Target, a DUF1854 domain-containing protein from Limnohabitans: MTQLMNFQFDQGSSGRWFYVSAEGRQHDNVLAVRSFPVAAPEEGIAIVDVDGKELLWISHLNLLTEALRANILKAMAQREFMPQILKLYGVSGFVAPSTWDIETDRGRTKLLLKGEEDIRRLSGTVLLVTDGHGVQFLIRDLAQMDRHSRKLLDRFL

Starting design, a 67-residue minibinder: SIEEQIRAQKKEKYKAHVKYYRLFEKLRNDVDNLTEEEADEFVSLWRQMQAIDAFIAEKLKELAAQQ

Computed backbone of the complex, before any changes:
């Protein structure tokens, strides 16, 4: 018989996560971290404090109640949700509003650029693009984009 | 040992992940106060974590081959 792990992991009113051990000790502002995100995404999840110290090791998500599993997955997904623009295939026009046909790490999709103010240069190489639905896309290194993509982007920068 | 190397890299990943998460939150919720240095650090931390994941995956293959 498999015993389920006994602890609390919940999101407070501020949106931050807290962990309460089986002994009742509360730790605030904790993170859930996958240790093997490629090889074994459902194994080896660590709850980590603000200093990076491991508070709890979860050997497999199937040891959790459905409610705890959902909370752990939600916490990890909140930090994993930011599509990365890898390539621009084309644009519908060079004056906003413009629809961009893009490749992302989450697949090919269309991005609606409502205005040029929705393109933000965060550094010399990092861009943030917010689409018409509020989805934030990141270009992690403008210098590594192919020549066609850069030519299209330059028309908006 | 292989196990010690994996443990050390997990510790480094946890530290990087805490910093990455703080910058990620800032980028999503308070981007006007994100400096250029913080944006570059955010990408650098992401790359560090990817490198650590690759290292651990390779070391796990080595450990499995010993058994």
């Amino acid at each position: 018989m498999t015993q389920l792990m006994n602890f609390q992991f919940d999101q407070g009113s501020s949106g931050r996560w807290f962990y309460v051990s089986a002994e009742g000790r509360q730790h605030d502002n904790v993170l859930a971290v996958r240790s093997f995100p490629v090889a074994a995404p459902e194994e080896g999840i660590a709850i980590v404090d603000v200093d990076g110290k491991e508070l709890l090791w979860i050997s497999h998500l199937n040891l959790l109640t459905e409610a705890l599993r959902a909370n752990i997955l939600k916490a990890m997904a909140q930090r994993e949700f930011m599509p990365q623009i890898l390539k621009l295939y084309g644009v519908s026009g060079f004056v906003a509003p413009s629809t961009w046909d893009i490749e992302t790490d989450r697949g090919r999709t269309k991005l609606l650029l409502k205005g040029e103010e929705d393109i933000r240069r965060l550094s010399g190489t990092v861009l943030l693009v917010t689409d018409g639905h509020g989805v934030q896309f990141l270009i992690r290194d403008l210098a590594q984009m192919d020549r066609h993509s850069r030519k299209l982007l330059d028309r908006f920068l | 040992s292989i196990e010690e190397q994996i443990r050390a890299q997990k510790k480094e990943k946890y530290k990087a992940h805490v910093k990455y998460y703080r910058l990620f939150e800032k980028l999503r919720n308070d981007v006007d106060n994100l400096t250029e240095e913080e944006a570059d650090e955010f990408v650098s931390l992401w790359r560090q974590m990817q490198a650590i994941d690759a290292f651990i995956a390779e070391k796990l293959k080595e450990l499995a081959a010993q058994q």

The binder consists of two helices joined by a loop. Helix 1 lies across the target's strand residues Leu31, Val33 and Val48 and reaches Arg79 and Met82. The loop faces target Arg120, and helix 2 runs past target Leu122, Leu138 and Arg140 to Phe36. All structures and changes in binding described here are predicted, not measured. Each step mutates the parent, the best design so far.

## Step 1: H17D

The predicted interaction with the target benefits from H17D. In helix 1, His17 rests against target Val33, whereas Asp17 contacts target Leu31 and forms a salt bridge with Arg79. Pairing a carboxylate with this positive side chain probably explains the gain. The variant becomes the parent.

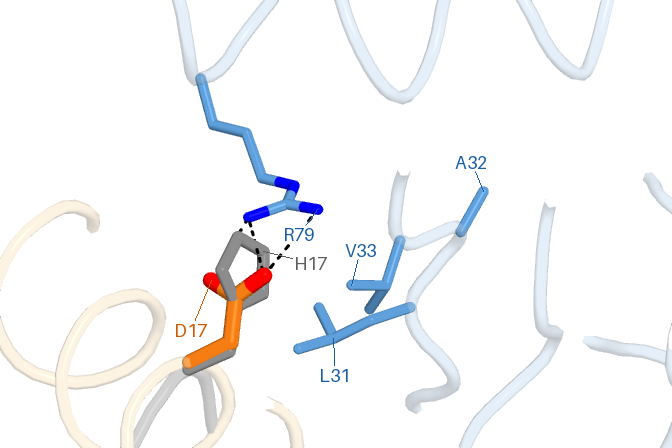
H17D near target Leu31, Val33 and Arg79, with the old side chain gray, the new one orange and target residues blue. The close-ups each come from a single predicted structure, whose polar contacts are dashed; only those that persist from model to model count as bonds in the text.

## Step 2: F24Y, L27M, D40E

With F24Y, L27M and D40E, predicted binding holds steady. Tyr24 adds a hydrogen bond to the backbone of target Gln78, Met27 extends a hydrophobic contact to target Leu138, and Glu40 hydrogen-bonds to target Thr125 as well as Ser123. The added contacts bring no clear advantage, and the parent stays.

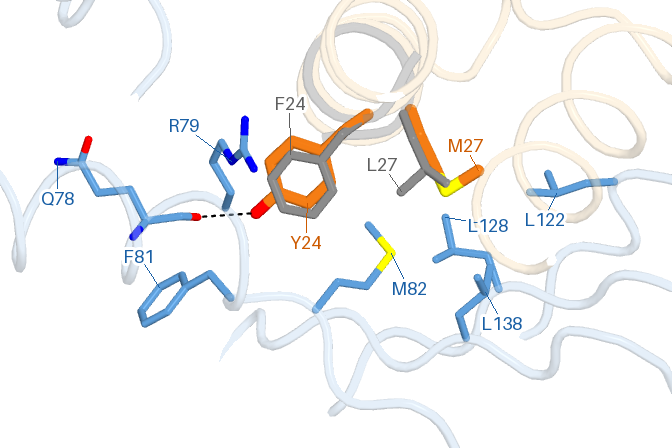
L27M and F24Y near target Gln78, Met82, Leu122 and Leu138.

## Step 3: Y20A, D32E, R47H

Y20A, D32E and R47H produce far weaker predicted binding, with no reliable placement on the target. In the parent, Tyr20 has no steady contact, Asp32 pairs with target Arg120, and Arg47 grazes target Arg140 and Asp141. Altered reach at 32 or lost charge at 47 could be responsible.

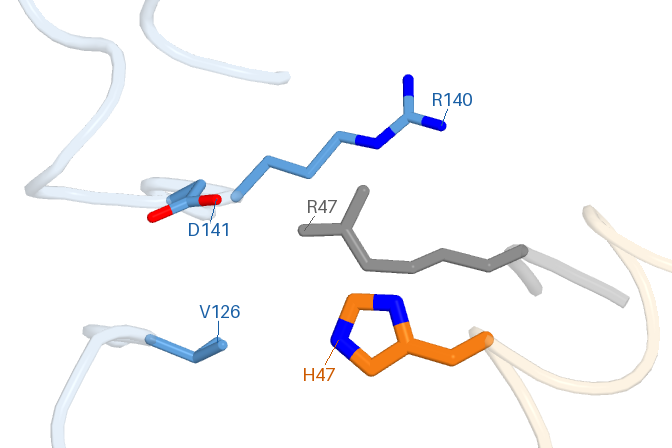
R47H near target Arg140 and Asp141.

## Step 4: V18L, D32L, L60A

The V18L, D32L, L60A variant behaves as a severely compromised binder in the prediction, and its position is uncertain. Leu32 cannot keep the salt bridge to target Arg120. The other mutations add bulk beside target Leu31 and Val50 and remove it beside Phe36, so the cause is unresolved.

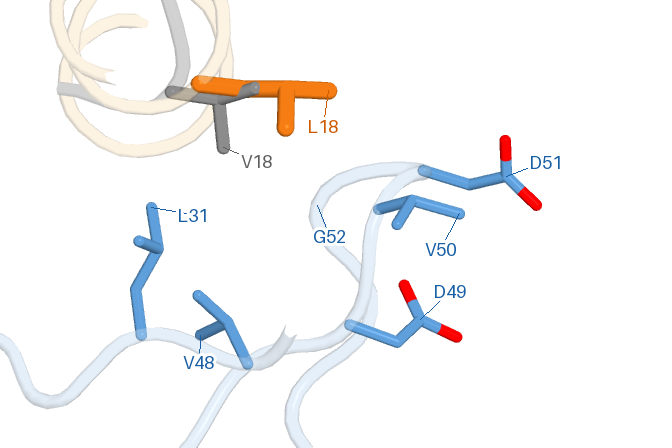
V18L near target Leu31, Val48 and Val50.

## Step 5: A39I, R47F, L60F

A39I, R47F and L60F appear to hurt predicted binding badly, leaving no dependable complex. All lie in helix 2. Isoleucine may crowd target Leu122, which Ala39 touches, while the phenylalanines remove a positive charge near target Asp141 and add bulk against Phe36.

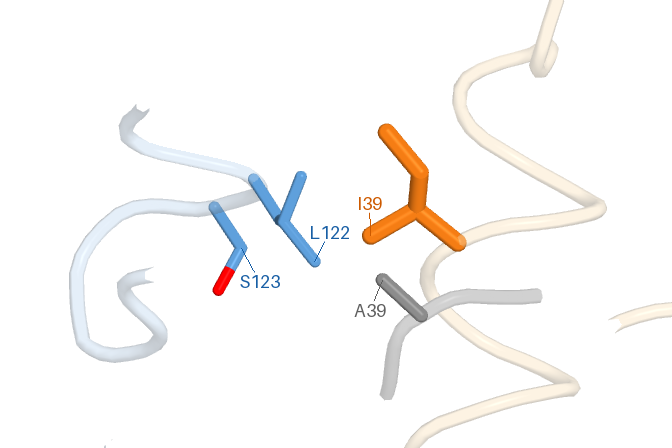
A39I near target Leu122 and Ser123.

## Step 6: K13Y, E25Y, L27H

The K13Y, E25Y, L27H form is predicted to perform far worse than the parent and cannot be placed with confidence. Lys13 hydrogen-bonds to the backbone of target Arg34, Glu25 pairs with target Arg16, and Leu27 sits among target Met82, Leu122 and Leu128. Losing either charge, or bringing a polar ring into that hydrophobic patch, may be costly.

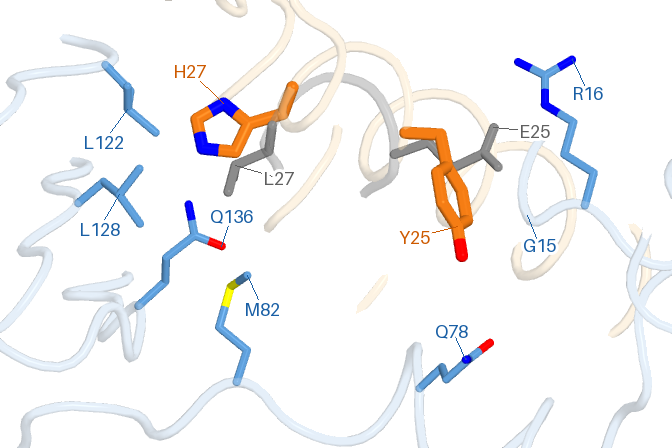
L27H and E25Y, overlaid on the parent's pose, near target Arg16, Met82, Leu122 and Leu128.

## Step 7: K10R, F24Y, F42Y

The modelled interaction benefits from K10R, F24Y and F42Y. Arg10 keeps the lysine's contact with target Trp57, reaches Ser35 and forms a salt bridge with Glu54. Tyr24 hydrogen-bonds to the target's Gln78 backbone, and Tyr42 retains the contact with target Leu138. The new salt bridge is a plausible contributor, although no mutation is isolated. All three carry forward.

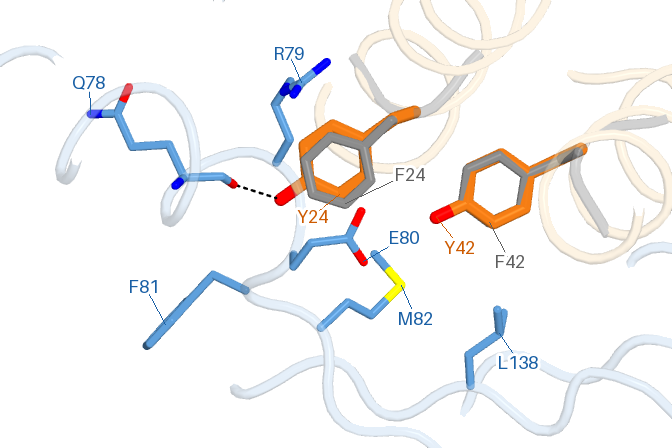
F24Y and F42Y near target Gln78, Arg79, Met82 and Leu138.

## Step 8: Y24F, E36A, L60I

Predicted binding remains level with Y24F, E36A and L60I, and the parent is retained. Phe24 loses the hydrogen bond to target Gln78 but still lies against Arg79 and Met82. Ala36 and Ile60 keep their contacts with target Ser123 and Phe36, respectively. Together with step 2, this suggests that the hydroxyl at 24 contributes little.

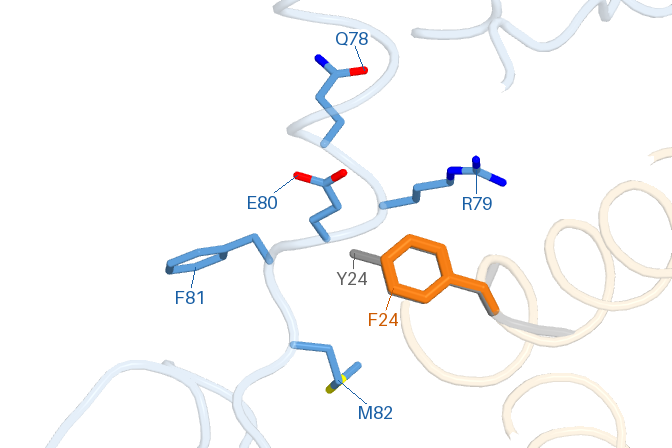
Y24F near target Gln78, Arg79 and Met82.

## Step 9: R10A, D40E, V43N

R10A, D40E and V43N yield much weaker predicted binding and no trustworthy pose. Alanine cannot pair with target Glu54, and asparagine puts a polar amide where Val43 meets target Val126 and Arg140. These are the likelier causes, since D40E was tolerated in step 2.

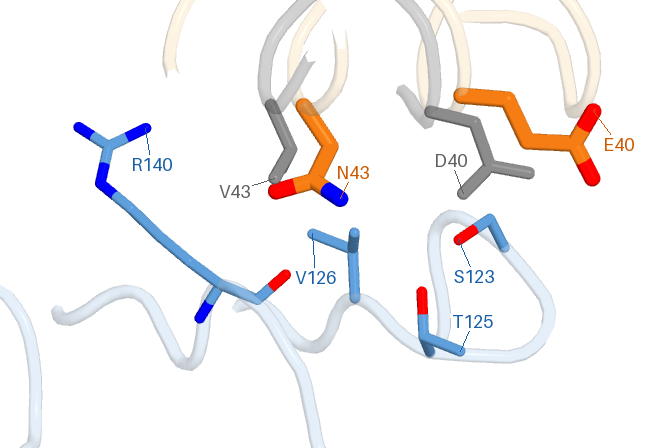
V43N and D40E near target Ser123, Thr125, Val126 and Arg140.

## Step 10: Y14V, Y20L, Y42W

The Y14V, Y20L, Y42W variant is modelled as a far poorer binder, without a settled orientation. Tyr14 covers target Val33, Ala46, Val48, Gly52 and Glu54, a surface that valine is probably too small to span. The larger Trp42 beside target Leu138, or the change at 20, may also contribute.

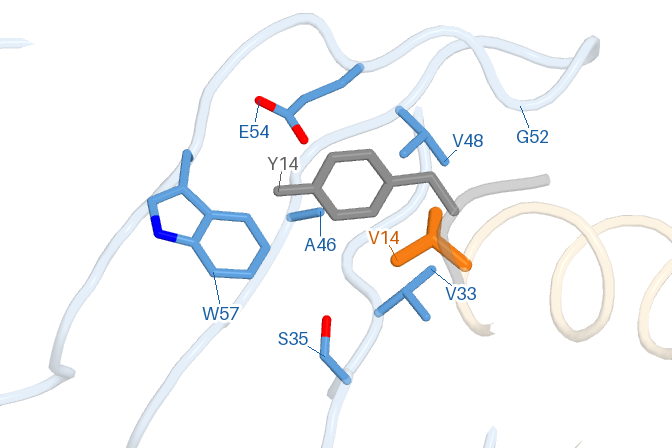
Y14V near target Val33, Ala46, Val48 and Glu54.

## Step 11: D17E, Y24K, V31M

D17E, Y24K and V31M seem to damage predicted binding heavily, and no reliable complex emerges. Glu17 lengthens the partner of target Arg79, while Lys24 replaces the ring beside that arginine with a potentially repulsive charge. Met31 enlarges a loop residue that only skims target Arg120, Leu122 and Leu128. Their effects cannot be separated.

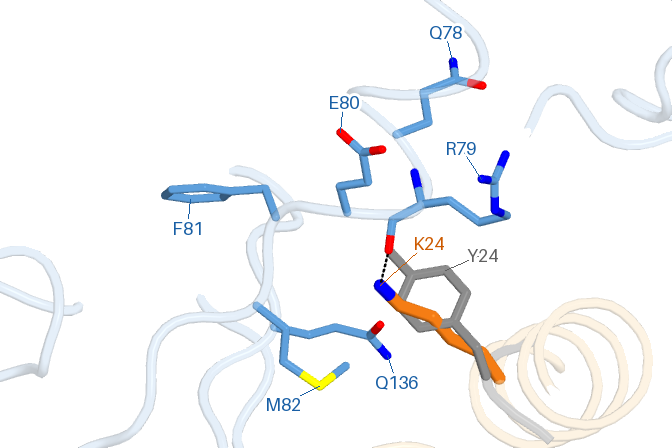
Y24K near target Gln78, Arg79 and Met82.

## Step 12: Y24F, D32P, V43A

The Y24F, D32P, V43A form is expected to perform far below the parent, and its pose is undetermined. Because Y24F was tolerated in step 8, suspicion falls on the others. Proline removes the charge facing target Arg120 and constrains the loop, while alanine offers less surface to target Val126 and Arg140.

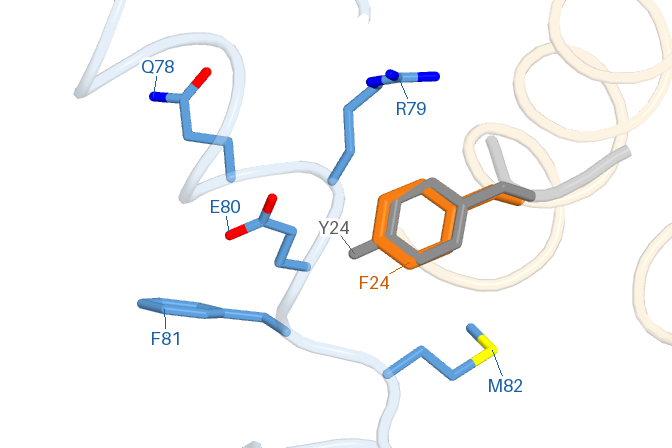
Y24F near target Gln78, Arg79 and Met82.

## Step 13: Y14F, Y21F, T35L

The predicted interaction suffers greatly with Y14F, Y21F and T35L, and the binder finds no convincing position. Phe14 cannot hydrogen-bond to target Glu54. Position 21, against target Leu31 and Arg79, also loses its hydroxyl, and Leu35 replaces a loop threonine that brushes target Leu122. These modest contact changes do not readily explain so large a loss.

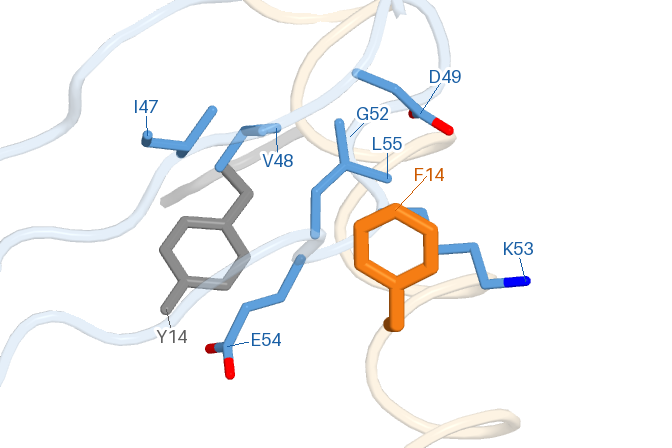
Y14F, overlaid on the parent's pose, near target Val48, Gly52 and Glu54.

## Step 14: Y14H

With Y14H alone, predicted binding holds steady, and the parent stays. His14 still covers target Val33, Val48, Gly52 and Glu54, but loses the Ala46 contact and the hydrogen bond to Glu54. Nearby, binder Arg10 gains a hydrogen bond to target Ser35. A smaller polar ring apparently suffices, so the lost hydrogen bond alone is unlikely to explain step 13.

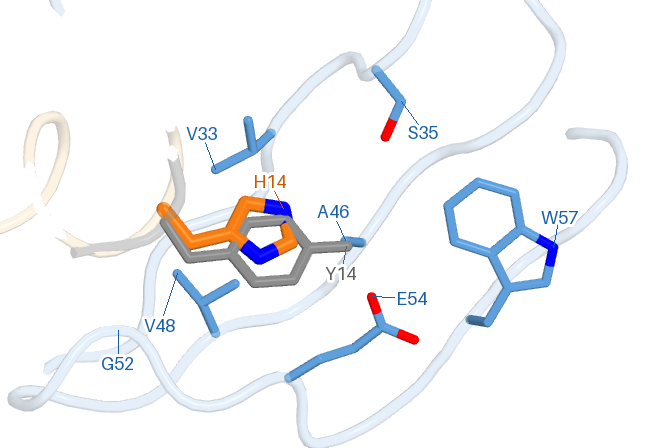
Y14H near target Val33, Val48, Gly52 and Glu54.

## Step 15: D17Y, V18A, Y20M

D17Y, V18A and Y20M produce weaker predicted binding. Tyr17 touches target Leu31 and Val33 but gives up the salt bridge to Arg79. Ala18 stays against target Val50, and Met20 makes no steady contact. Binder Tyr14 and Tyr24 also lose their hydrogen bonds to target Glu54 and Gln78, although others form. The decline fits the value of Asp17 inferred in step 1.

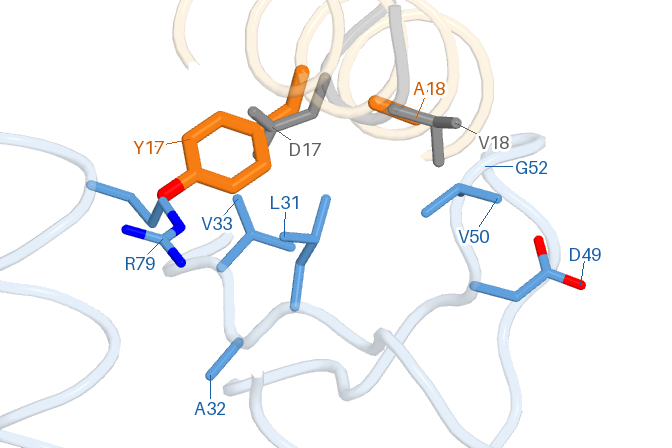
D17Y and V18A near target Leu31, Val33, Val50 and Arg79.

## Step 16: R10F, K13E, E36Q

The R10F, K13E, E36Q variant behaves as a much weaker binder in the model, with no credible placement. Phe10 cannot pair with target Glu54, and Glu13 cannot donate the lysine's hydrogen bond to the target's Arg34 backbone. These losses probably matter more than the change beside target Ser123, where Ala36 was tolerated.

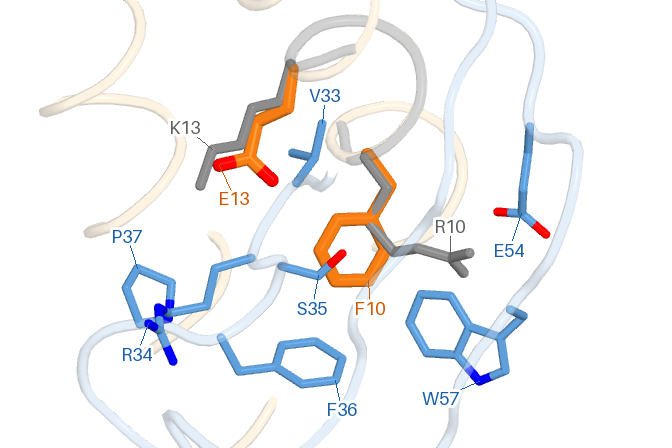
R10F and K13E, overlaid on the parent's pose, near target Arg34, Glu54 and Trp57.

## Step 17: K13V, R28T, W46Q

K13V, R28T and W46Q appear to hurt predicted binding. Val13 loses contact with target Val33 and Arg34, and Thr28 loses the arginine's hydrogen bond to the target's Phe81 backbone. Gln46 touches target Phe81 and hydrogen-bonds to Arg140, against which the tryptophan rested. The binder shifts, drawing Arg10 away from target Trp57, which suggests that the longer side chains help hold it in place.

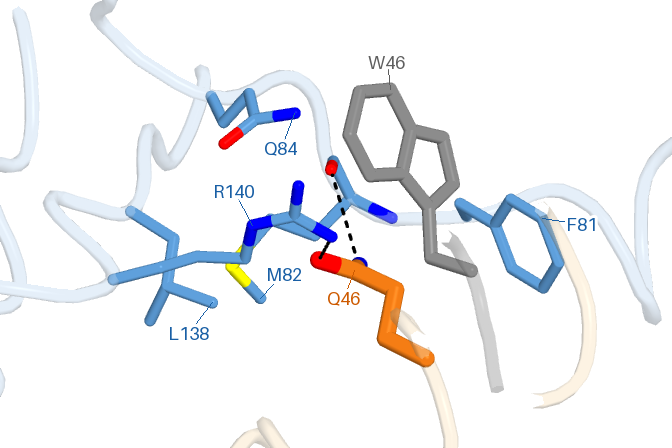
W46Q near target Phe81, Leu138 and Arg140.

## Step 18: R7H, E36D, L60Q

The R7H, E36D, L60Q form is predicted to perform better than the parent and replaces it. Position 7 has no steady contact before or after, Asp36 remains against target Ser123, and Gln60 remains against target Phe36. The contacts do not explain the gain.

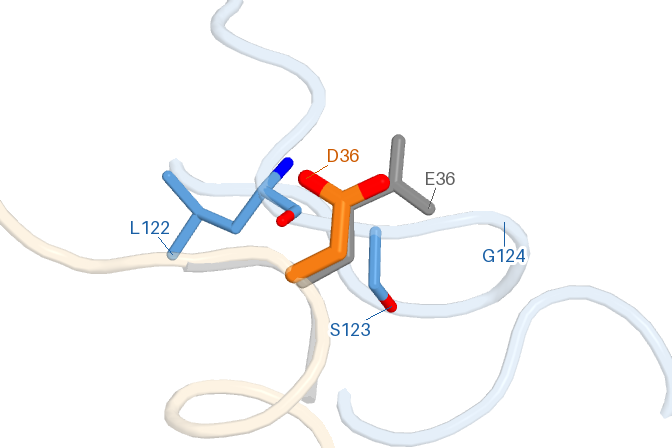
E36D near target Leu122, Ser123 and Gly124.

## Final design

The best design carries R7H, K10R, H17D, F24Y, E36D, F42Y and L60Q. It has a confidently modelled interface and is predicted to bind far better than the start.

Final sequence: SIEEQIHAQRKEKYKADVKYYRLYEKLRNDVDNLTDEEADEYVSLWRQMQAIDAFIAEKQKELAAQQ

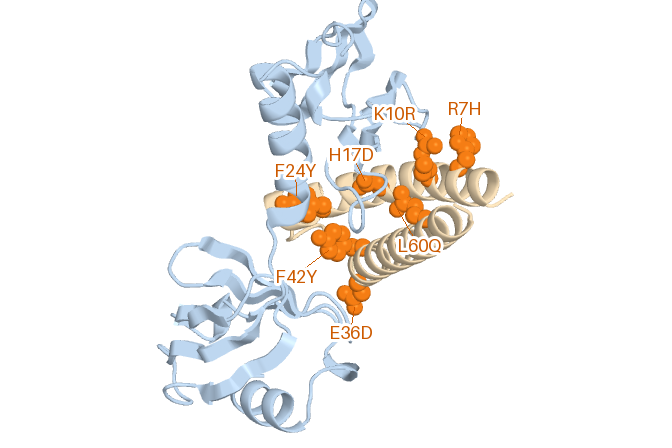
The final complex, with the target pale blue, the binder pale orange and side chains that differ from the start as orange spheres.

## What the target favors

The predictions favor charged side chains matched to the target around a hydrophobic center. The clearest case is Asp17 opposite target Arg79, the only isolated improvement. Grouped mutations also support keeping Arg10 near target Glu54, Lys13 at the target's Arg34 backbone, Asp32 opposite target Arg120 and Arg47 near target Asp141, with weaker evidence for Glu25 opposite target Arg16.

For packing, the models favor a tyrosine or histidine ring at 14 over target Val33 and Val48, and tyrosine or phenylalanine at 24 against target Arg79 and Met82. Leucine or methionine at 27 suits the target's Met82, Leu122 and Leu128 patch, and valine at 43 suits target Val126. Positions 36, 40 and 60 accept some variation.

The changes to avoid are removing paired charges, shrinking residue 14 or 43 to a smaller aliphatic side chain, putting polar groups at 27 or 43, and adding bulk at 39. These cautions rest mostly on combined mutations, so each is an inference.